# Fitting a nanobody to the helices of a TPR protein

How can one binding surface cover greasy side chains while also satisfying the polar groups between them? That was the problem posed by a site on a TPR domain protein from Acaryochloris, where leucines and aromatic rings lie among glutamines and arginines. Burying the former is generally favorable, but the latter need new partners when they lose their water.

The target sequence: MALLLMLCSRVAIASENNLAGLIRQGQVHFQQGQYRDAIATFTQAILLNPDSATPYFYRGKVRFELEDDFGALEDFDDAVQRNARFAEAYLYRGSVRLSLGDQTNGLVDLRQAAGLFSQQGNQKEYQRAIQLIRQFNPDLTP

The starting nanobody: QVQLQESGGGLVQAGGSLRLSCAASGSLSGGLTAGWYRQAPGKQREFVAISVVFLTLYAGSVKGRFTISRDNAKNTVYLQMNSLEPEDTAVYYCNVLDNKDHYWGQGTQVTVSA

Modelled complex:
Amino acid sequence: MALLLMLCSRVAIASENNLAGLIRQGQVHFQQGQYRDAIATFTQAILLNPDSATPYFYRGKVRFELEDDFGALEDFDDAVQRNARFAEAYLYRGSVRLSLGDQTNGLVDLRQAAGLFSQQGNQKEYQRAIQLIRQFNPDLTP
Amino acid sequence: QVQLQESGGGLVQAGGSLRLSCAASGSLSGGLTAGWYRQAPGKQREFVAISVVFLTLYAGSVKGRFTISRDNAKNTVYLQMNSLEPEDTAVYYCNVLDNKDHYWGQGTQVTVSA
């Protein structure tokens, strides 16, 4: 019992450290404009722990920067499926959906992001989401 | 009070380029949100490009061909339009969101001939 729990704990700690390291490495690649390497590194993080939302989200952001809308959408979908309270993933999924002409689902995602940012006390991101929603529908002015 | 002046429209052959400008007068709060919209004959107005703080969004039909940008020193928003197609023919409008108020330009005609 105790030895098995210790071994499970050490495996879990090592797996979490490797995941965090891969995510950090992928973000460095992204910041340096090494987009192929960033995607590969986040993909390795996904393979290590496919239940973690974070590497899907960051891979989606790299694909969004590369204007790979369908790849980005797939990754943001996977991020929100793994974490339904991932406000920034909804913000980006909504943005991609608007770009693809899916106005209805895009606006639903942006409003979900705004609600989550508000609940999480992130007023700056809340305002960004609200401004995007308003700018998409400017015909409400005279 | 914000006032907008659009310029840069005109007639161009397919495959050509145009650069639209939207100059804003007056004081704007930080985090300026601006966008380009177009209305073709017989169609509803649609968004073309939107710039929110650190996020840029393009309509799928113009992605890869059009680029929105800003010159903060001149309070001017640009739309660089490359690889123009006849389907891009429309009146193009600039809009700026300051707080809750939208300000529109009067529009500039873009005509792309085959």

Nothing was tested at the bench: all structures and outcomes here were computed. Residues are numbered sequentially along each chain, without an antibody numbering scheme.

In the starting model, the nanobody's CDR2 loop lay against target residues including L98, S99 and L132, while CDR1, CDR3 and the framework gathered around target Q135. Each step mutated the parent, meaning the best design so far, and was compared with it.

## 1. F54W+K100G

Binder F54 only grazed target R128, and binder K100 held its positive charge near target R134. The pair was predicted to be beneficial and became the parent.

W54 packed against target L91, Y92, R128 and L132 and hydrogen-bonded to the R128 backbone, while the G100 backbone bonded to R134. Binder V52 and L55 gave up some packing. The larger ring and the relief of charge repulsion may both have helped.

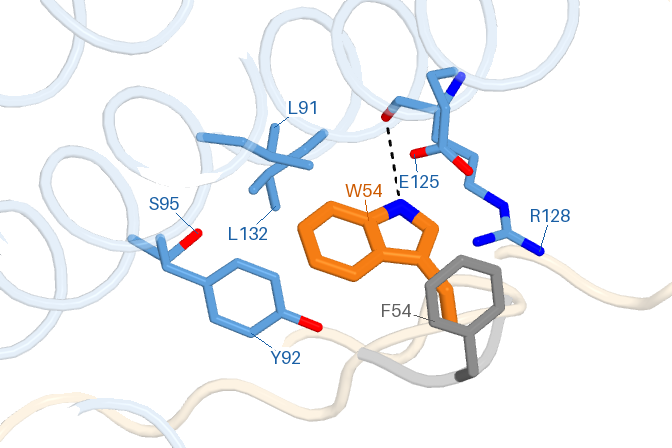
F54W, with the old side chain in gray, the new one in orange, and target residues including L91, Y92, R128 and L132 in blue. In every panel, a dashed line is a polar contact in that particular model; only those that persist from model to model count as bonds in the text.

## 2. I50F

I50, in CDR2, rested on target Q135 and F136. Phenylalanine came out behind in the prediction. It reached target L132 but left F136, and the hydrogen bonds gained in step 1 disappeared, suggesting that the ring nudged the binder out of position.

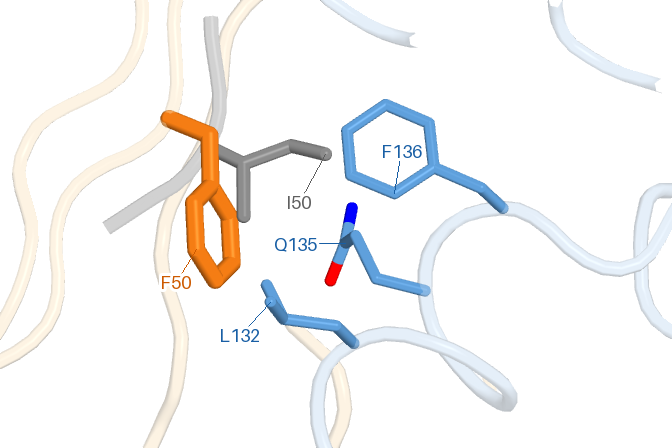
I50F beside target L132, Q135 and F136.

## 3. H102R

In CDR3, H102 hydrogen-bonded to the backbone of target R134 and touched Q135 and P138. The mutation was predicted to be neutral, so the parent stayed. Arginine kept the hydrogen bond and the P138 contact, which may be what mattered here.

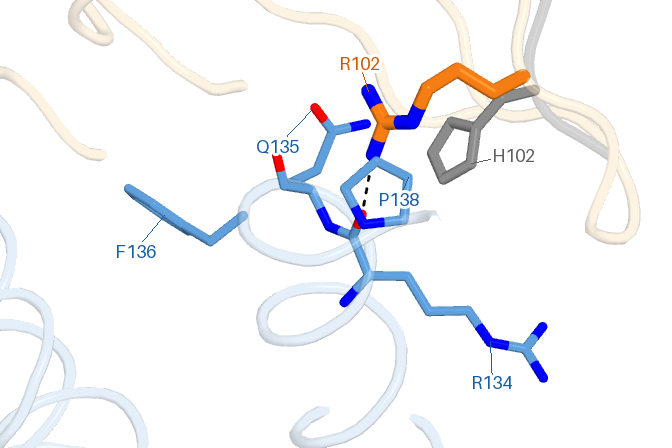
H102R with target R134, Q135, F136 and P138.

## 4. N95L

Binder N95 hydrogen-bonded to target Q135 and lay against P138. The leucine variant was inferior by the score. It only brushed Q135, and binder H102 lost its packing there too. Leucine is close to asparagine in size, so the missing amide was the likely cause.

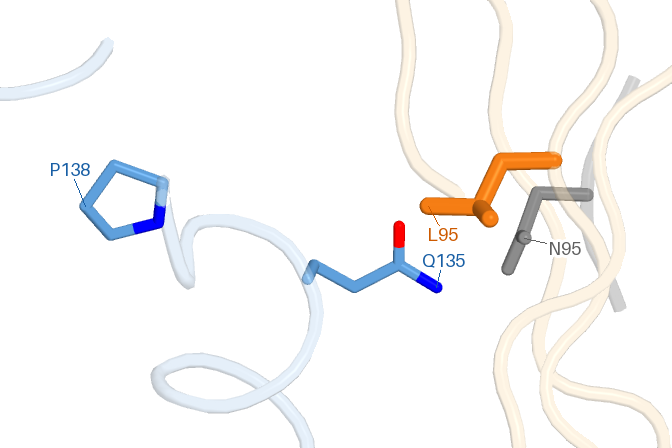
N95L near target Q135 and P138.

## 5. W54A+N95L

Binder W54 spanned target L91, Y92, R128 and L132, and binder N95 bonded to Q135. The predicted effect was strongly negative.

Both replacements made little contact, though binder V52 and V53 picked up interactions with target R128. Since N95L alone had cost less, the further drop pointed to the value of the tryptophan's broad ring.

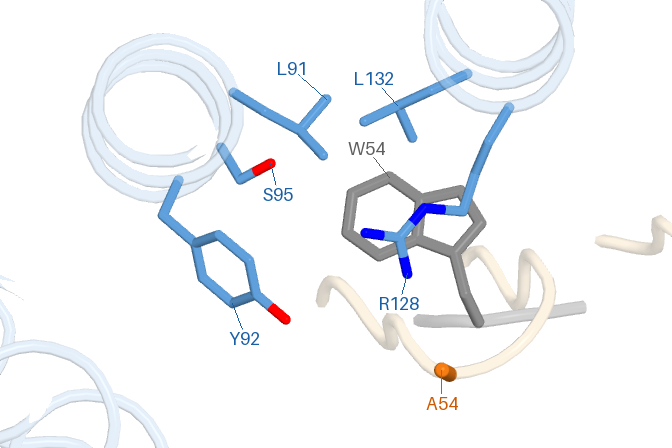
W54A facing target L91, Y92, S95, R128 and L132.

## 6. L57G

L57, in CDR2, sat against target L98 and S99. Glycine came out far behind in the prediction, and the complex could not be modelled reliably. Removing the side chain probably uncovered a hydrophobic patch and may also have loosened the backbone.

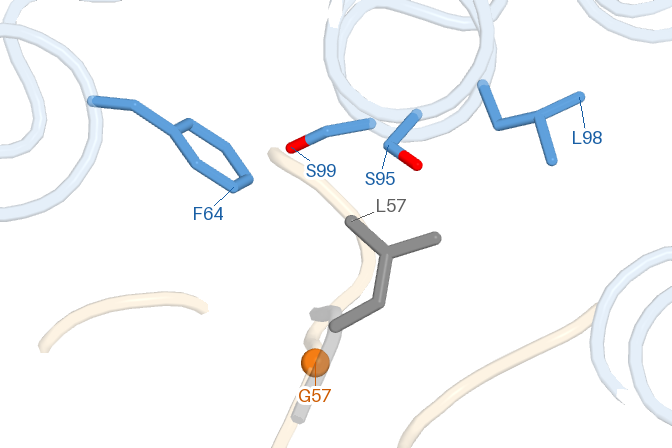
L57G laid onto the parent's pose, with target F64, S95, L98 and S99.

## 7. I50E+N95D

Binder I50 touched target Q135 and F136, while binder N95 hydrogen-bonded to Q135. Together the mutations were predicted to be highly deleterious. No dependable arrangement emerged, but burying carboxylates without a positive partner would plausibly be costly.

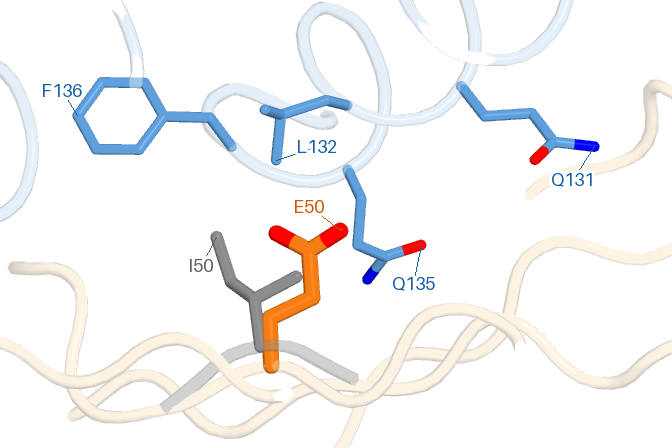
I50E overlaid on the parent's pose, near target Q131, L132, Q135 and F136.

## 8. I50Y+Y58W

Binder I50 contacted target Q135 and F136, and binder Y58 bonded through its backbone to target S99. This variant was far inferior by the score, and its placement was uncertain. Crowding at position 50 would agree with step 2, although Y58W could have contributed.

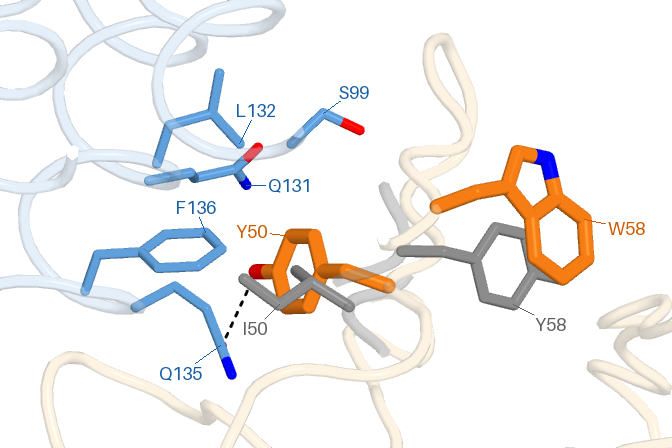
I50Y+Y58W with target S99, Q131, L132, Q135 and F136.

## 9. G35Y

G35, in CDR1, made only glancing contact with target Q135. Tyrosine had a large negative effect in the prediction, leaving no trustworthy model of the complex. The glycine may have mattered for the room it left beside Q135.

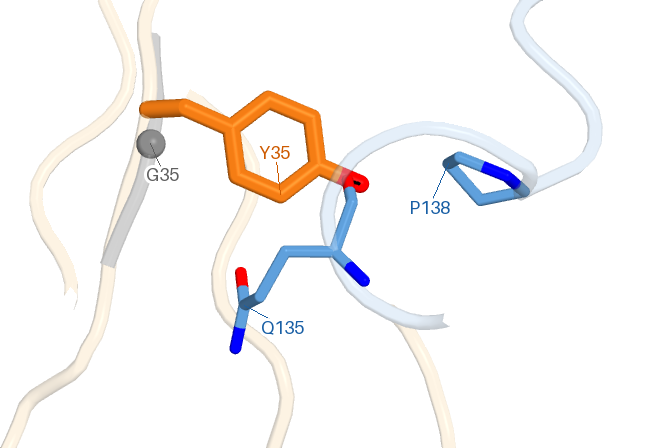
G35Y next to target Q135 and P138.

## 10. G35W+Y58W

Binder G35 lay just within reach of target Q135, and the backbone of binder Y58 bonded to target S99. The pair came out far behind in the prediction, with no clear binding geometry. A ring too large for position 35 would also explain step 9, while the share due to Y58W remained unknown.

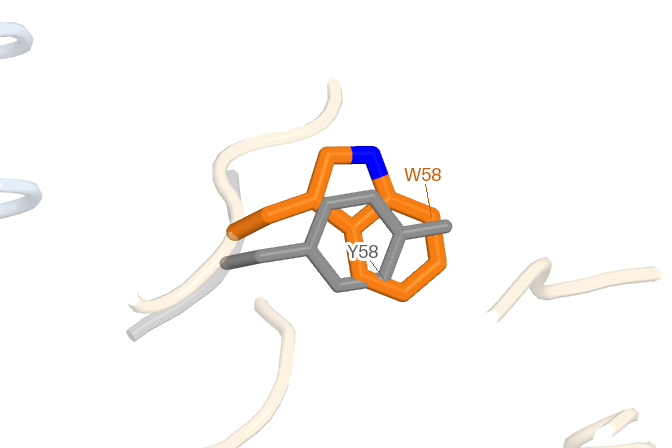
Y58W, with no target residue near enough to draw.

## 11. V53Y+G100W

Binder V53 skimmed target Q131, and the backbone of binder G100 bonded to target R134. The predicted effect was neutral, and the parent was retained.

Y53 packed against target R128, and W100 against I130 and R134 with its backbone bond intact. However, binder W54 lost target L91, Y92 and its bond to R128, so gains and losses may have cancelled.

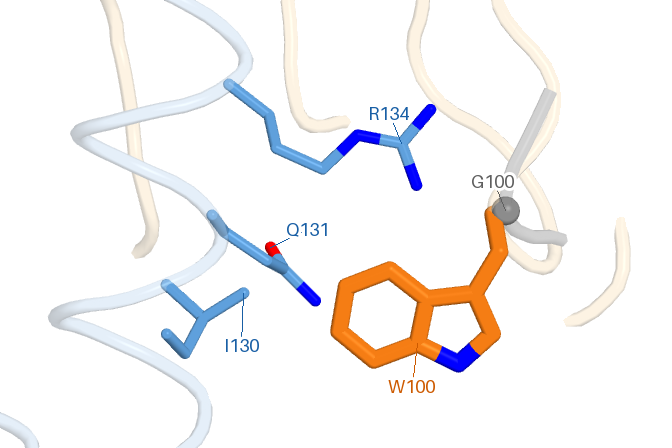
G100W alongside target I130, Q131 and R134.

## 12. T33S

T33, in CDR1, leaned on target Q135. Serine was superior by the score and was carried forward.

S33 hydrogen-bonded to Q135 and touched target Q131. The backbone of binder A34 also bonded to Q135, while binder H102 lost its packing there. Dropping threonine's methyl group probably let the loop bring its polar groups into better register with the glutamine.

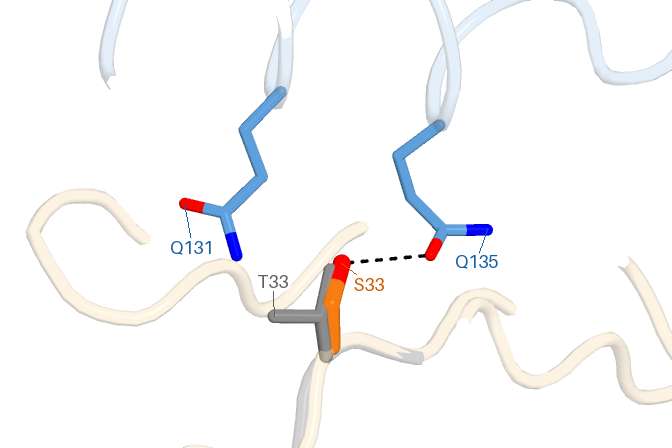
T33S with target Q131 and Q135.

## 13. G31D

Binder G31 had only marginal contact with target Q131. Aspartate was predicted to be deleterious and engaged Q131 no better. Elsewhere, binder A34 and G100 lost their backbone bonds and binder R45 lost its salt bridge to target D139, while new packing appeared at target L140. The local contacts did not explain these shifts.

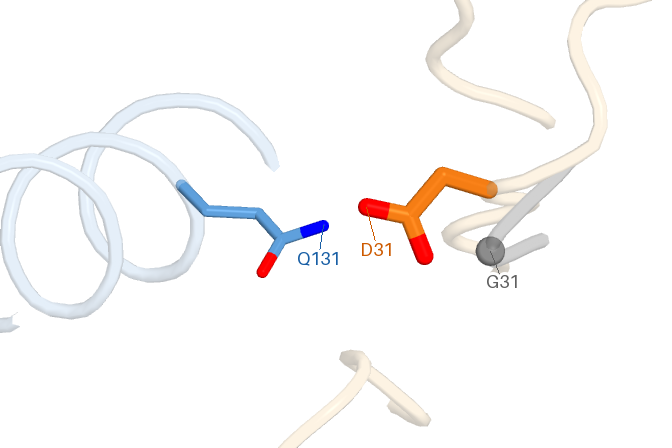
G31D near target Q131.

## 14. G31D+L32Y

In the parent, G31 grazed target Q131 and L32 had no consistent target contact. The combination came out ahead in the prediction and became the parent.

The D31 backbone now bonded to Q131, binder S33 added packing against target Q135, and Y32 scarcely met the target. Comparison with step 13 showed that L32Y made the difference alongside D31, perhaps by shaping CDR1. Whether it needed the aspartate was not tested.

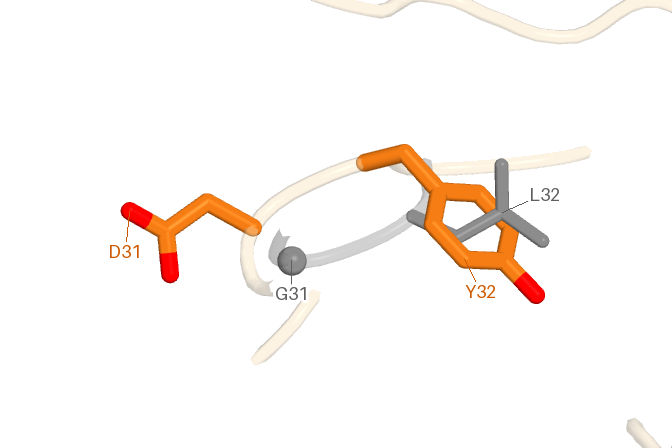
G31D+L32Y, with no target residue close enough to be shown.

## 15. L57M+G100W

Binder L57 now covered target F64, S95, L98 and S99, and binder G100 still bonded to target R134. The predicted effect was negative.

M57 kept only S95 and L98, whereas W100 added packing against target I130, Q131 and R134. G100W had been part of a neutral pair in step 11, so the loss of leucine's branched shape was a reasonable suspect, though it was not isolated.

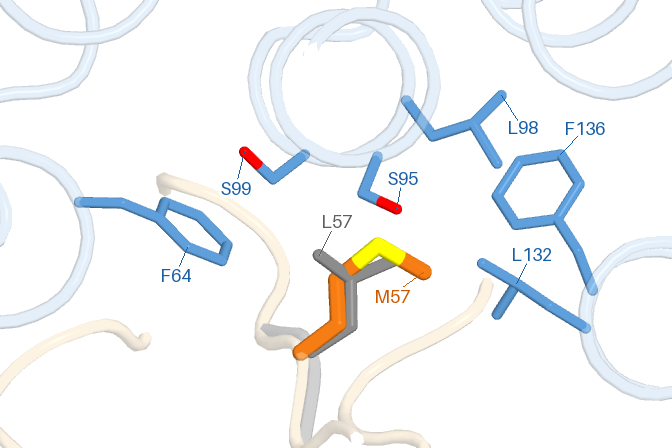
L57M among target residues including F64, S95, L98 and S99.

## 16. V52L+V53T

Binder V52 lay against target Q131, L132 and Q135, while its neighbor V53 hardly reached Q131. The mutations were predicted to be beneficial, and both were kept.

L52 held the same partners, and both T53 and binder W54 gained hydrogen bonds to Q131. Threonine offers a hydroxyl on a valine-like frame, and leucine may have filled the space more snugly. Either could account for the gain.

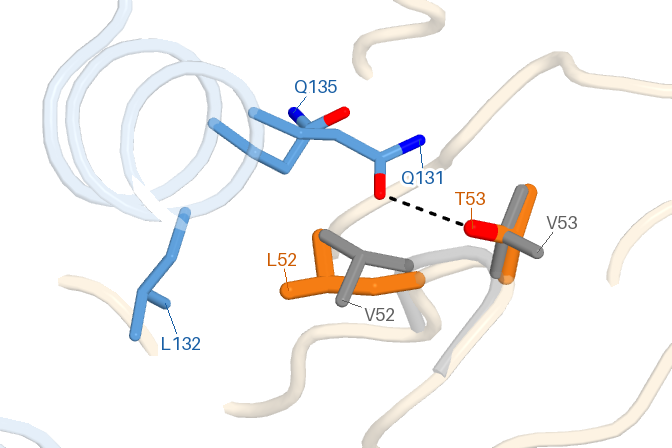
V52L+V53T against target Q131, L132 and Q135.

## 17. G100Y+H102W

Binder G100 and H102 both hydrogen-bonded to target R134, and H102 also touched P138. The variant was inferior by the score.

Y100 kept its backbone bond and packed against R134. W102 contacted target R134, Q135 and L140 but lacked the histidine's bond, and binder T53 lost its bond to Q131. The added bulk apparently did not repay those polar losses.

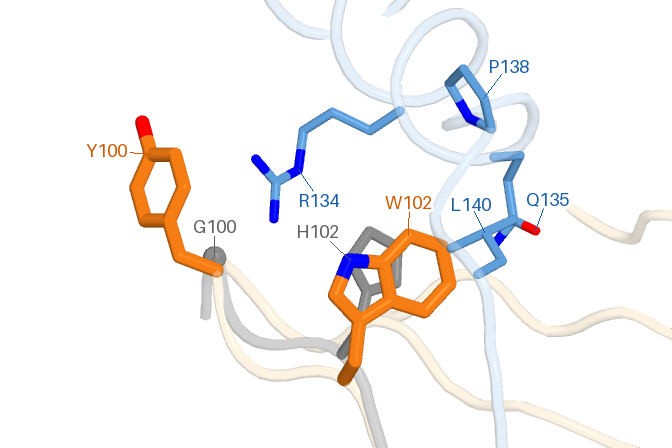
G100Y+H102W around target R134, Q135, P138 and L140.

## 18. A34N+I50L

The backbone of binder A34 bonded to target Q135, and binder I50 rested on Q135 and F136. This pair came out behind in the prediction.

L50 kept the same partners, but N34 lost the backbone bond, and binder Y37, F47 and L52 each shed some packing. Either mutation could have disturbed the close fit around Q135.

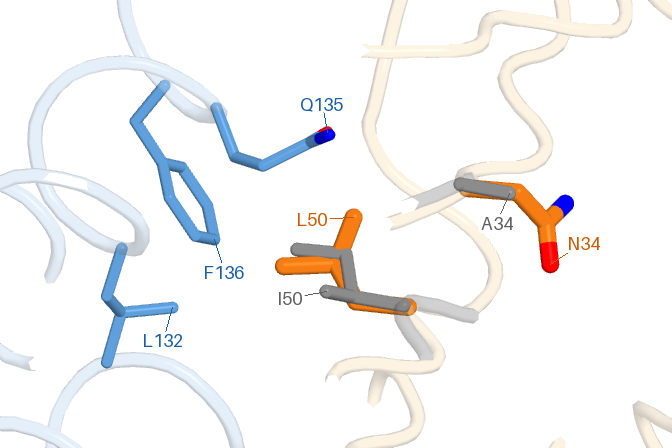
A34N+I50L beside target L132, Q135 and F136.

## The resulting design

The best design came from step 16 and was far superior to the start by the score, with a confidently predicted interface. It carried G31D+L32Y+T33S+V52L+V53T+F54W+K100G.

Its sequence: QVQLQESGGGLVQAGGSLRLSCAASGSLSGDYSAGWYRQAPGKQREFVAISLTWLTLYAGSVKGRFTISRDNAKNTVYLQMNSLEPEDTAVYYCNVLDNGDHYWGQGTQVTVSA

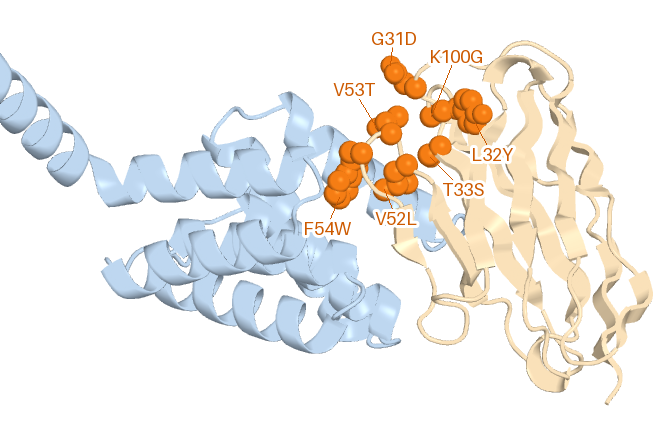
The whole final complex, with the target in pale blue, the binder in pale orange and side chains that differ from the start as orange spheres.

## What this target wants from a binder

The predictions favored well-placed hydrogen-bond partners for the target's glutamines. Target Q135 was met by binder S33, Y37, N95 and the A34 backbone, and target Q131 by binder T53, W54 and the D31 backbone. Tyrosine at binder position 32 appeared to help indirectly.

For packing, they favored a large aromatic at binder position 54, over target L91, Y92, R128 and L132. Branched aliphatic side chains suited the rest: I50 against target F136, L52 against L132, and L57 against F64 and L98.

Beside target R134, the favored design had glycine at 100 in place of a positive charge, and a side chain at 102 able to bond to the target backbone. At the other edge, the backbones of binder Y58 and G60 bonded to target S99, and binder K63 paired with target D69.

The predictions argued against rings at binder positions 35 and 50, stripping the side chain from 54 or 57, leucine at 95, and acids placed together at 50 and 95. Extra bulk brought no predicted gain when it came at the expense of existing hydrogen bonds.